# Mutations at an antibody interface with ferrous iron transport protein A

The starting design is an antibody Fv modelled against ferrous iron transport protein A from Pasteurellaceae, where it sits over an exposed loop and the neighbouring helices.

Target sequence: MQPISLLELKKGQSAVINSILHNPEFGSLDSTVTRRLRDLGFCEKTAITVIAHGFLGSPLAVRLANGAQFSLRAQEAAKIQCCRG

Starting design: VH: DVQLQESGPSLVKPSQTLSLTCSVTGDSITSDQWSWIRKFPGNRLEYMGFVKESGSAYYNPSLKSRISITRDTSKNQYYLDLNSVTTEDTATYYCANMRFGYWGQGTLVTVSA VL: DIVLTQSPATLSVTPGNSVSLSCRASQSIRDDLHWYQQKSHESPRLLIKYTSIRHSGIPSRFSGSGSGTDFTLSINSVETEDFGMYFCQQSESQPYTFGGGTKLEIK

Modelled complex:
């Protein structure tokens, strides 16, 4: 089962977070971004649903299993790998 | 796999309406946003507009009084109507899903008396 | 409207060498800049979205960088199949606009 980027999910689709990847665009700040995402609840095995997105997929509005909603930019969302199912 | 195919006339007279069809296979047109883009002679690209998942459309303001983008979900097709064309509307017209990078092959429409 | 200015208009390169293509926006577009390739008689091909995210299936020799108003598409070790037109496109502000293009040709 190949994980896919959160950016590839369509509106209304749900998936389970598999991992949070390094994103070179953040440079030395990447570990801080990863920590912030985990602090907000973006953790392995957490269910996530795309509830809306902008043109070309960003910003991406998502809802976690606990009902919390967030707006992610493409570069943040690209770090989150998901499995459907 | 997703495929898009433009169809319609290749020659339209000035003042008439240019009407094109985009036929989509491999995905539902209600699941995403679907666009029309045109390329003029001289390699200038113009984003014309798109139809949303809801069925409503966004139009480039420069075209807003002349353009309509609609769809027929039972045929999995969406359409471009451009009214009152002039020779300046001569271009290659593309249908596309911009988010996932699916484009039709393009169709040249010439506006000539 | 946001104007995207691409430079150079034409870039000649020997296969195997690396190149950088520039796109400059008339105002900040944050990271909402995308790159397309178009070869003769073909449709545009999405290469890079949101400045630096390589689209699925795009070779790793293509990379993007920049922010705000200045953006770069880099091609490491250009291959003969890479020759053609390259366009940038912004989605920060309606109407969405394209740059005028850079032609990449064999030296």
């Amino acid at each position: 089962m190949q994980p896919i980027s959160l950016l590839e999910l369509k509106k209304g689709q749900s998936a389970v977070i598999n991992s949070i990847l390094h994103n070179p665009e953040f440079g030395s700040l990447d570990s801080t971004v990863t920590r912030r995402l985990r602090d907000l609840g973006f953790c392995e095995k957490t269910a996530i649903t795309v509830i809306a997105h902008g043109f070309l997929g960003s910003p991406l509005a998502v809802r976690l299993a606990n009902g919390a909603q967030f707006s992610l930019r493409a570069q943040e969302a690209a770090k989150i790998q998901c499995c459907r199912g | 796999d997703v495929q898009l195919q433009e169809s319609g006339p290749s020659l339209v007279k000035p003042s008439q309406t240019l009407s094109l069809t985009c036929s989509v296979t491999g995905d539902s047109i209600t699941s995403d946003q679907w666009s029309w883009i045109r390329k003029f002679p001289g390699n200038r690209l113009e984003y014309m507009g798109f139809v949303k998942e809801s069925g409503s459309a966004y139009y480039n303001p420069s075209l807003k009084s002349r353009i309509s983008i609609t769809r027929d979900t039972s045929k999995n097709q969406y359409y471009l109507d451009l009214n009152s064309v002039t020779t300046e509307d001569t271009a290659t017209y593309y249908c596309a899903n911009m988010r996932f990078g699916y484009w039709g092959q393009g169709t040249l429409v010439t506006v000539s008396a | 409207d946001i104007v995207l200015t691409q430079s150079p208009a034409t870039l000649s390169v020997t296969p195997g060498n690396s190149v950088s293509l520039s796109c400059r926006a008339s105002q900040s577009i944050r990271d909402d800049l995308h790159w397309y390739q178009q070869k003769s008689h073909e449709s545009p091909r999405l290469l890079i979205k949101y400045t630096s995210i390589r689209h699925s299936g795009i070779p790793s020799r293509f990379s993007g960088s920049g922010s705000g108003t200045d953006f770069t598409l880099s091609i490491n070790s250009v291959e003969t199949e890479d020759f053609g037109m390259y366009f940038c496109q912004q989605s920060e502000s309606q109407p969405y606009t394209f740059g005028g293009g850079t032609k990449l040709e064999i030296k």

Antibody residues are labelled HC (heavy chain) or LC (light chain) and numbered sequentially along each chain; residues without a chain label belong to the target. All structures and effects described here are computational predictions, judged at the interface, with no measurements behind them.

Both chains surround the target loop running from Gly54 to Ser58. Phe55 rests among HC Tyr47, HC Phe50, HC Met98, LC Ser91 and LC Tyr96, while Leu56 meets CDR-H3, LC His34 and LC Tyr50. CDR-L2 extends over the helical residues Leu7, Ala74, Gln75 and Ala78. Salt bridges join HC Asp27 to Lys10, LC Lys49 to Glu8, and both LC Asp31 and LC Asp32 to Arg73.

Each step mutates the template, the best design up to that point, and is compared with it.

## The heavy-chain loops

Step 1 changes HC Ser31 to Tyr, which is expected to hurt. The serine, in CDR-H1, has no consistent contact with the target, and the tyrosine variant cannot be placed reliably. A bulky ring may be hard to accommodate near Lys10 and Lys11. The starting design remains the template.

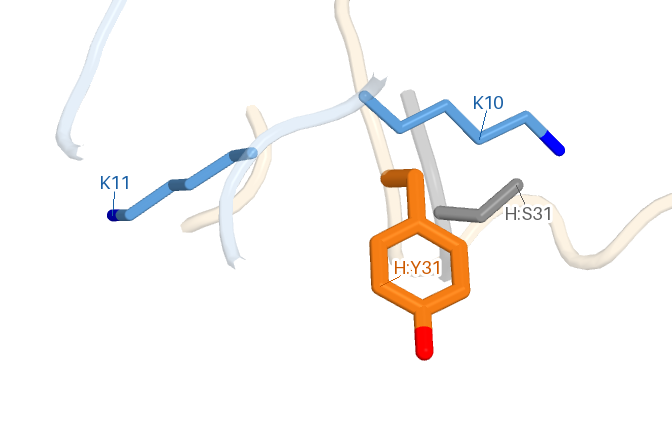
HC Ser31 to Tyr near Lys10 and Lys11, with the old side chain in gray, the new one in orange and target residues in blue. These views use one predicted model apiece and draw its polar contacts as dashes; the text counts only contacts that most of the models share.

Step 2 combines HC Ser31 to Asp with HC Met98 to Asp and gives a better predicted binder. HC Asp31 just reaches Lys11, whose charge it complements. In CDR-H3, HC Met98 lay against Phe55 and Leu56; the aspartate stays against Phe55 and forms a main-chain hydrogen bond with Leu56.

The surrounding contacts also shift. Phe55 leaves HC Tyr47 and HC Phe50 and meets LC His34. Leu56 exchanges HC Arg99 for LC Leu46, and the HC Arg99 backbone bonds to that of Gly57. This reseating may explain the gain, though neither mutation can be credited alone. Both enter the template.

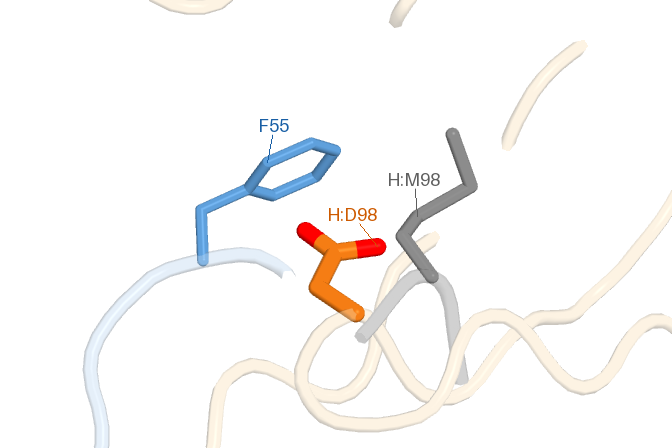
HC Met98 to Asp beside Phe55, with the two designs superposed.

In step 3, HC Glu53 to Asp leaves predicted binding about the same. This CDR-H2 glutamate hydrogen-bonds to His53 in the starting design but has no regular partner in the template. The shorter aspartate finds none either and is not adopted.

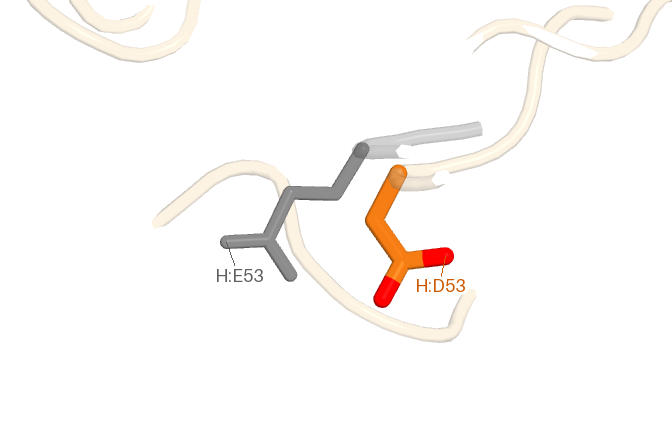
HC Glu53 to Asp, with no target residue near enough to draw.

## The light-chain face and its neighbours

Step 4 pairs LC Tyr50 to Lys with LC Tyr96 to Arg and is expected to hurt severely. LC Tyr50, in CDR-L2, covers Leu56, Ser58 and Ala74, hydrogen-bonds to the Phe55 backbone and uses its own backbone to bond with Gln75. LC Tyr96, in CDR-L3, lies against Phe55. The variant has no dependable binding position and is dropped. Flexible, positive side chains are probably poor substitutes for rings on this largely nonpolar surface.

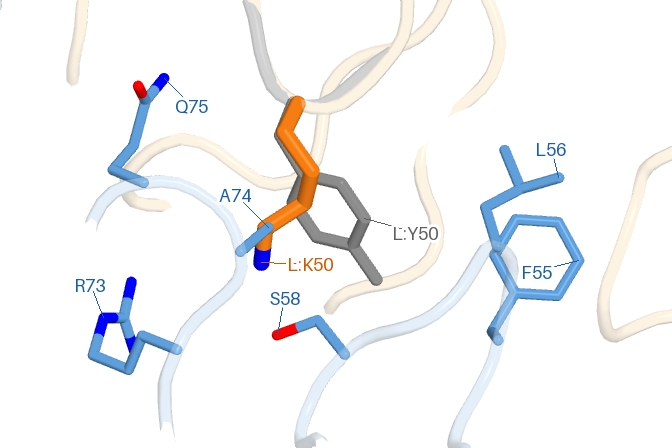
LC Tyr50 to Lys, superposed among Phe55, Leu56, Ser58, Arg73, Ala74 and Gln75.

Step 5 takes HC Glu53 to Asp together with LC His55 to Gln, yielding a better predicted binder and a new template. HC Asp53 now grazes Lys11, while neither residue at LC position 55, in CDR-L2, engages the target consistently. Because the aspartate alone made no clear difference in step 3, the gain appears to need the glutamine, alone or in combination. The contacts do not show why.

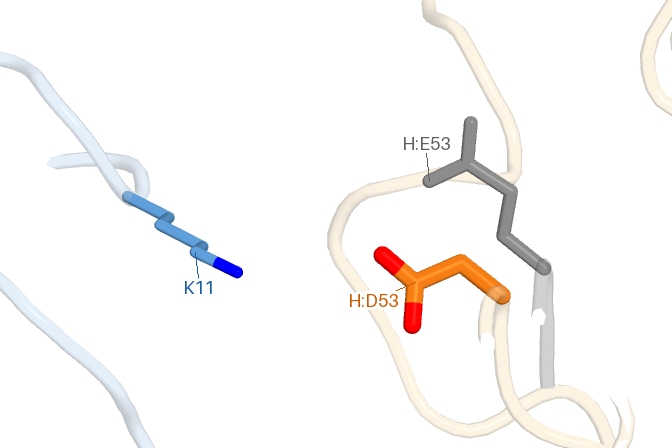
HC Glu53 to Asp beside Lys11.

HC Gly26 to Glu and LC Ser91 to Met, in step 6, make a much poorer predicted binder. The CDR-H1 glycine has no lasting target contact, whereas the CDR-L3 serine borders Phe55. The variant's placement is uncertain, and it is set aside. Methionine may crowd the phenyl ring, or the loss of glycine may strain CDR-H1.

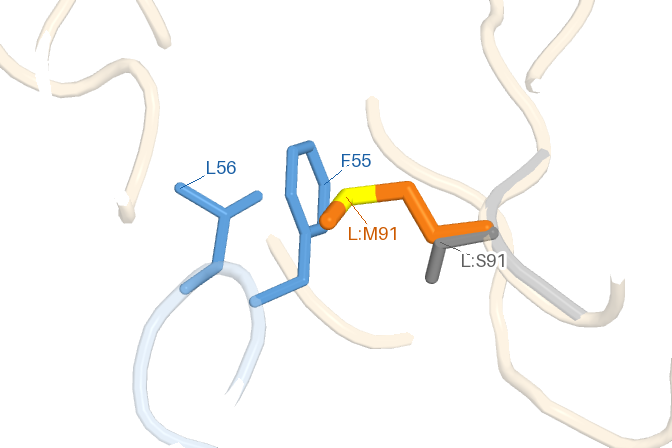
LC Ser91 to Met, superposed near Phe55 and Leu56.

Step 7 introduces HC Gly101 to Val and LC Ile53 to Val, a pair expected to hurt greatly. HC Gly101, in CDR-H3, only brushes Leu56, while LC Ile53, in CDR-L2, fills the patch formed by Leu7, Ala74, Gln75 and Ala78. No reliable complex emerges, so the template stands. Valine could be too large at the first site or too short at the second.

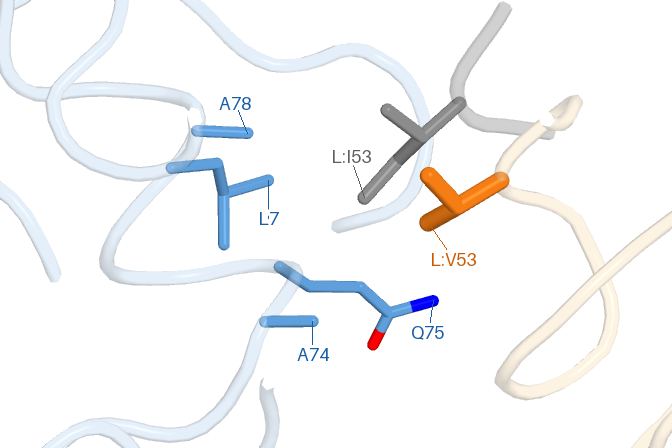
LC Ile53 to Val against Leu7, Ala74, Gln75 and Ala78.

In step 8, LC Lys49 to Asn alone gives a far poorer predicted binder. This framework lysine, initially paired with Glu8, rests against Leu56 in the template. With asparagine, the model finds no convincing arrangement. The lysine is kept, and its long aliphatic stem probably covers the leucine in a way that a short amide cannot.

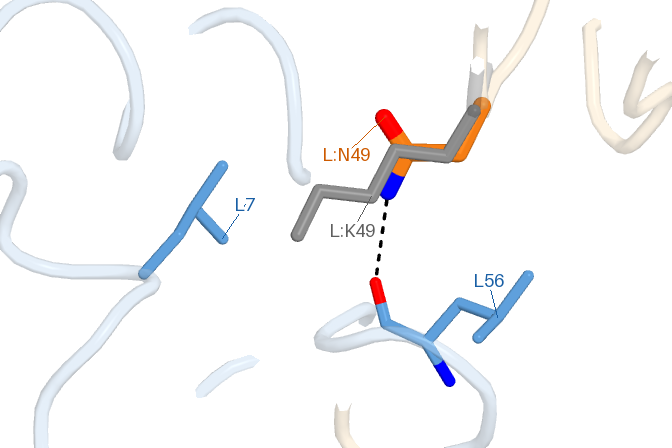
LC Lys49 to Asn near Leu7 and Leu56.

## CDR-H3 and the surface around His53

Step 9 makes HC Asp98 to His and LC Ser91 to Glu, with a large expected cost to binding. Both original residues flank Phe55, and HC Asp98 also supplies the main-chain bond to Leu56. The variant cannot be positioned with confidence and is discarded. Extra bulk beside Phe55, or a buried glutamate charge, could be responsible.

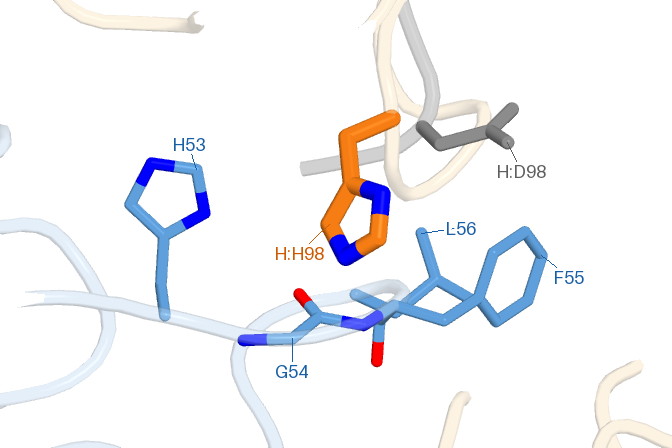
HC Asp98 to His, superposed beside His53, Gly54, Phe55 and Leu56.

Step 10, HC Asp31 to Ser with HC Arg99 to Ile, is expected to hurt badly. HC Asp31 lightly contacts Lys11 and His53. HC Arg99 lies along His53 and hydrogen-bonds to it and to the Leu9 backbone. Isoleucine cannot make those side-chain bonds, and serine removes a charge near Lys11, but the variant's geometry is too uncertain to identify a cause. Neither mutation is retained.

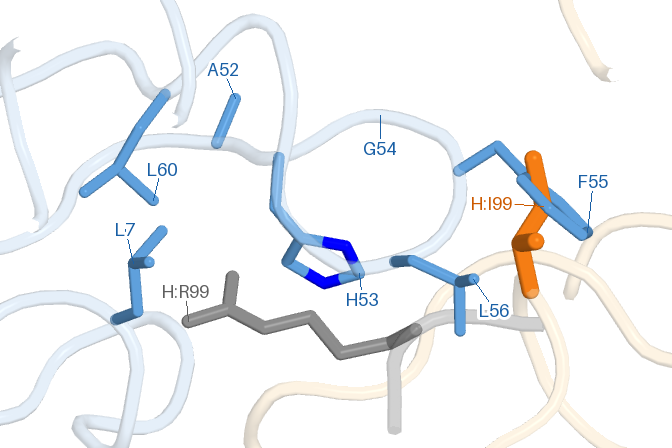
HC Arg99 to Ile, superposed near Leu7, Ala52 to Leu56, and Leu60.

Step 11 couples HC Arg99 to Val with LC His34 to Met and produces a much poorer predicted binder, so the template is unchanged. Besides removing the arginine contacts, it replaces a CDR-L1 ring that touches both Phe55 and Leu56. The complex is again poorly defined, and either mutation could disturb the fit around the target loop.

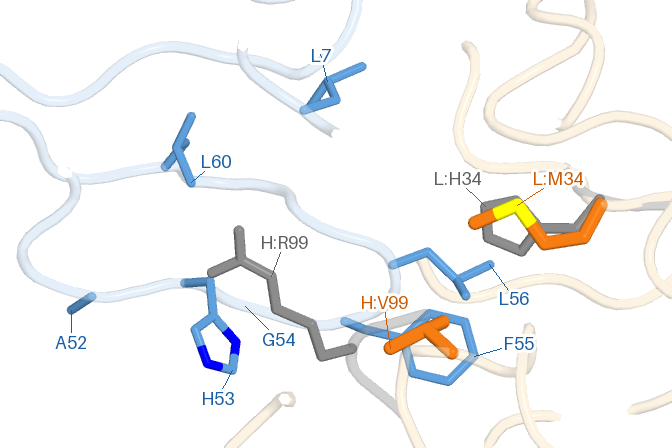
HC Arg99 to Val and LC His34 to Met, superposed near Leu7, Ala52 to Leu56, and Leu60.

In step 12, HC Arg99 to Ala is expected to help, and it joins the template. The arginine's hydrogen bonds to Leu9 and His53 disappear. Alanine still touches His53, its backbone bonds to those of Leu56 and Gly57, and HC Phe100 gains contact with His53.

The arginine's side-chain bonds are therefore dispensable in the model, and a small residue plausibly lets the two backbones settle together. Isoleucine and valine, which branch close to the backbone, may obstruct that approach, although each was tested only with a second mutation.

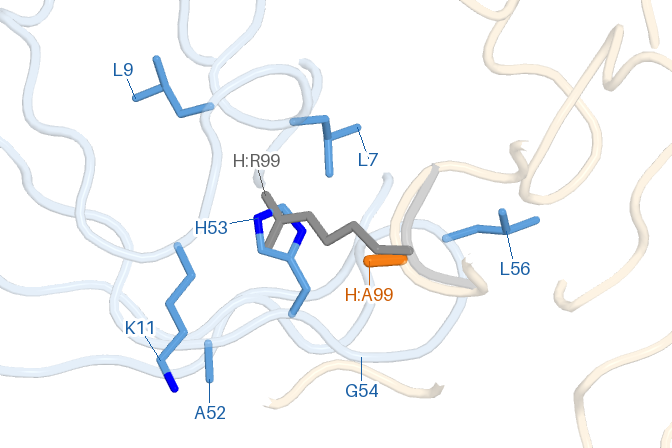
HC Arg99 to Ala among Leu7, Leu9, Lys11, Ala52, His53, Gly54 and Leu56.

## CDR-H2 and the heavy-chain contacts with Phe55 and Lys11

Step 13 changes HC Ser56 to Gly, with little expected effect on binding. Neither residue at this CDR-H2 position holds a contact with the target. Elsewhere, HC Asp27 no longer lies against Lys10, at no evident cost. The template keeps serine.

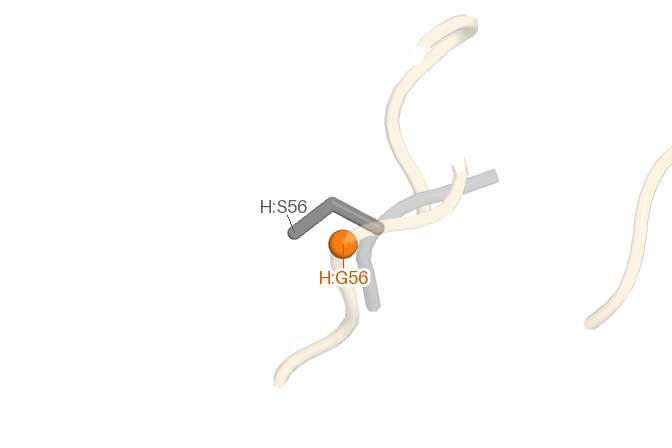
HC Ser56 to Gly, with no target residue within drawing range.

With HC Asp31 to Thr and HC Asp98 to Phe, step 14 gives a far poorer predicted binder and is not carried forward. It removes the charge beside Lys11 and replaces the residue that contacts Phe55 and the Leu56 backbone. No trustworthy placement results. As with histidine in step 9, a ring at HC position 98 may fit less well than flexible methionine or compact aspartate, though neither ring is tested alone.

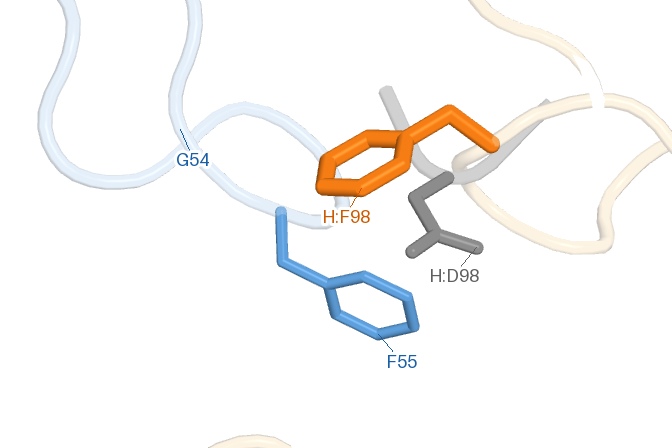
HC Asp98 to Phe beside Gly54 and Phe55.

Step 15 changes HC Tyr58 to Asp, which is expected to help and is adopted. Neither side chain at this CDR-H2 position contacts the target consistently. HC Asp27 loses its contact and salt bridge with Lys10, and HC Ala99 loses its main-chain bond to Leu56. These changes do not explain the gain, which may be indirect.

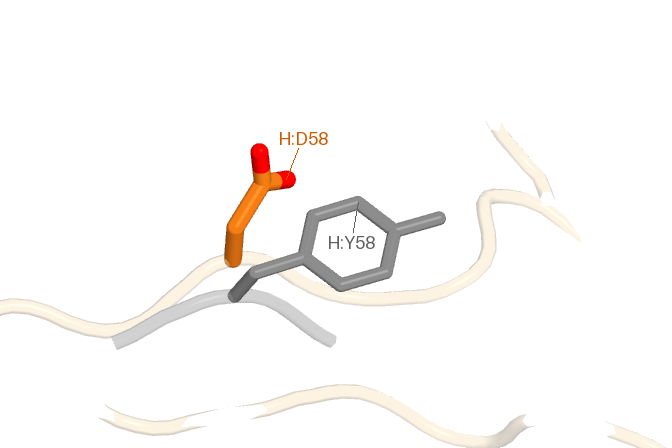
HC Tyr58 to Asp, with no target residue close enough to show.

## The resulting interface

The design from step 15 is the best overall, a far better predicted binder than the start, with a confidently modelled interface. It carries HC Ser31 to Asp, HC Glu53 to Asp, HC Tyr58 to Asp, HC Met98 to Asp, HC Arg99 to Ala and LC His55 to Gln.

Final design: VH: DVQLQESGPSLVKPSQTLSLTCSVTGDSITDDQWSWIRKFPGNRLEYMGFVKDSGSADYNPSLKSRISITRDTSKNQYYLDLNSVTTEDTATYYCANDAFGYWGQGTLVTVSA VL: DIVLTQSPATLSVTPGNSVSLSCRASQSIRDDLHWYQQKSHESPRLLIKYTSIRQSGIPSRFSGSGSGTDFTLSINSVETEDFGMYFCQQSESQPYTFGGGTKLEIK

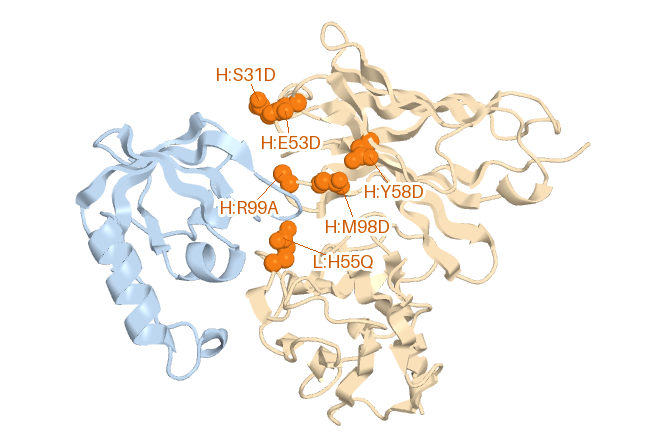
The whole final complex, with the target in pale blue, the binder in pale orange and side chains that differ from the start as orange spheres.

The predictions favor a close fit around target Phe55 and Leu56. Phe55 is held by compact HC Asp98 and LC Ser91, together with LC Gln89 and aromatic LC Tyr96. Leu56 is covered by the rings of LC His34 and LC Tyr50 and the aliphatic portions of LC Leu46 and LC Lys49. On the adjoining helices, hydrophobic LC Ile53 fills the Leu7–Ala78 patch, and small, polar LC Ser52 bonds to Gln75.

On the heavy chain, the models favor alanine at position 99, main-chain bonds from CDR-H3 to Leu56 and Gly57, and the HC Phe100 ring against Glu8, Lys10 and His53. Short acidic residues suit the rim, where HC Asp31 forms a salt bridge with Lys11 and HC Asp32 hydrogen-bonds to His53.

The clearest changes to avoid are asparagine at LC position 49 and tyrosine at HC position 31. With less certainty, because they come from paired mutations, the predictions also disfavor rings at HC position 98, branched residues at HC position 99, larger side chains at LC position 91 and positive charges in place of LC Tyr50 and LC Tyr96.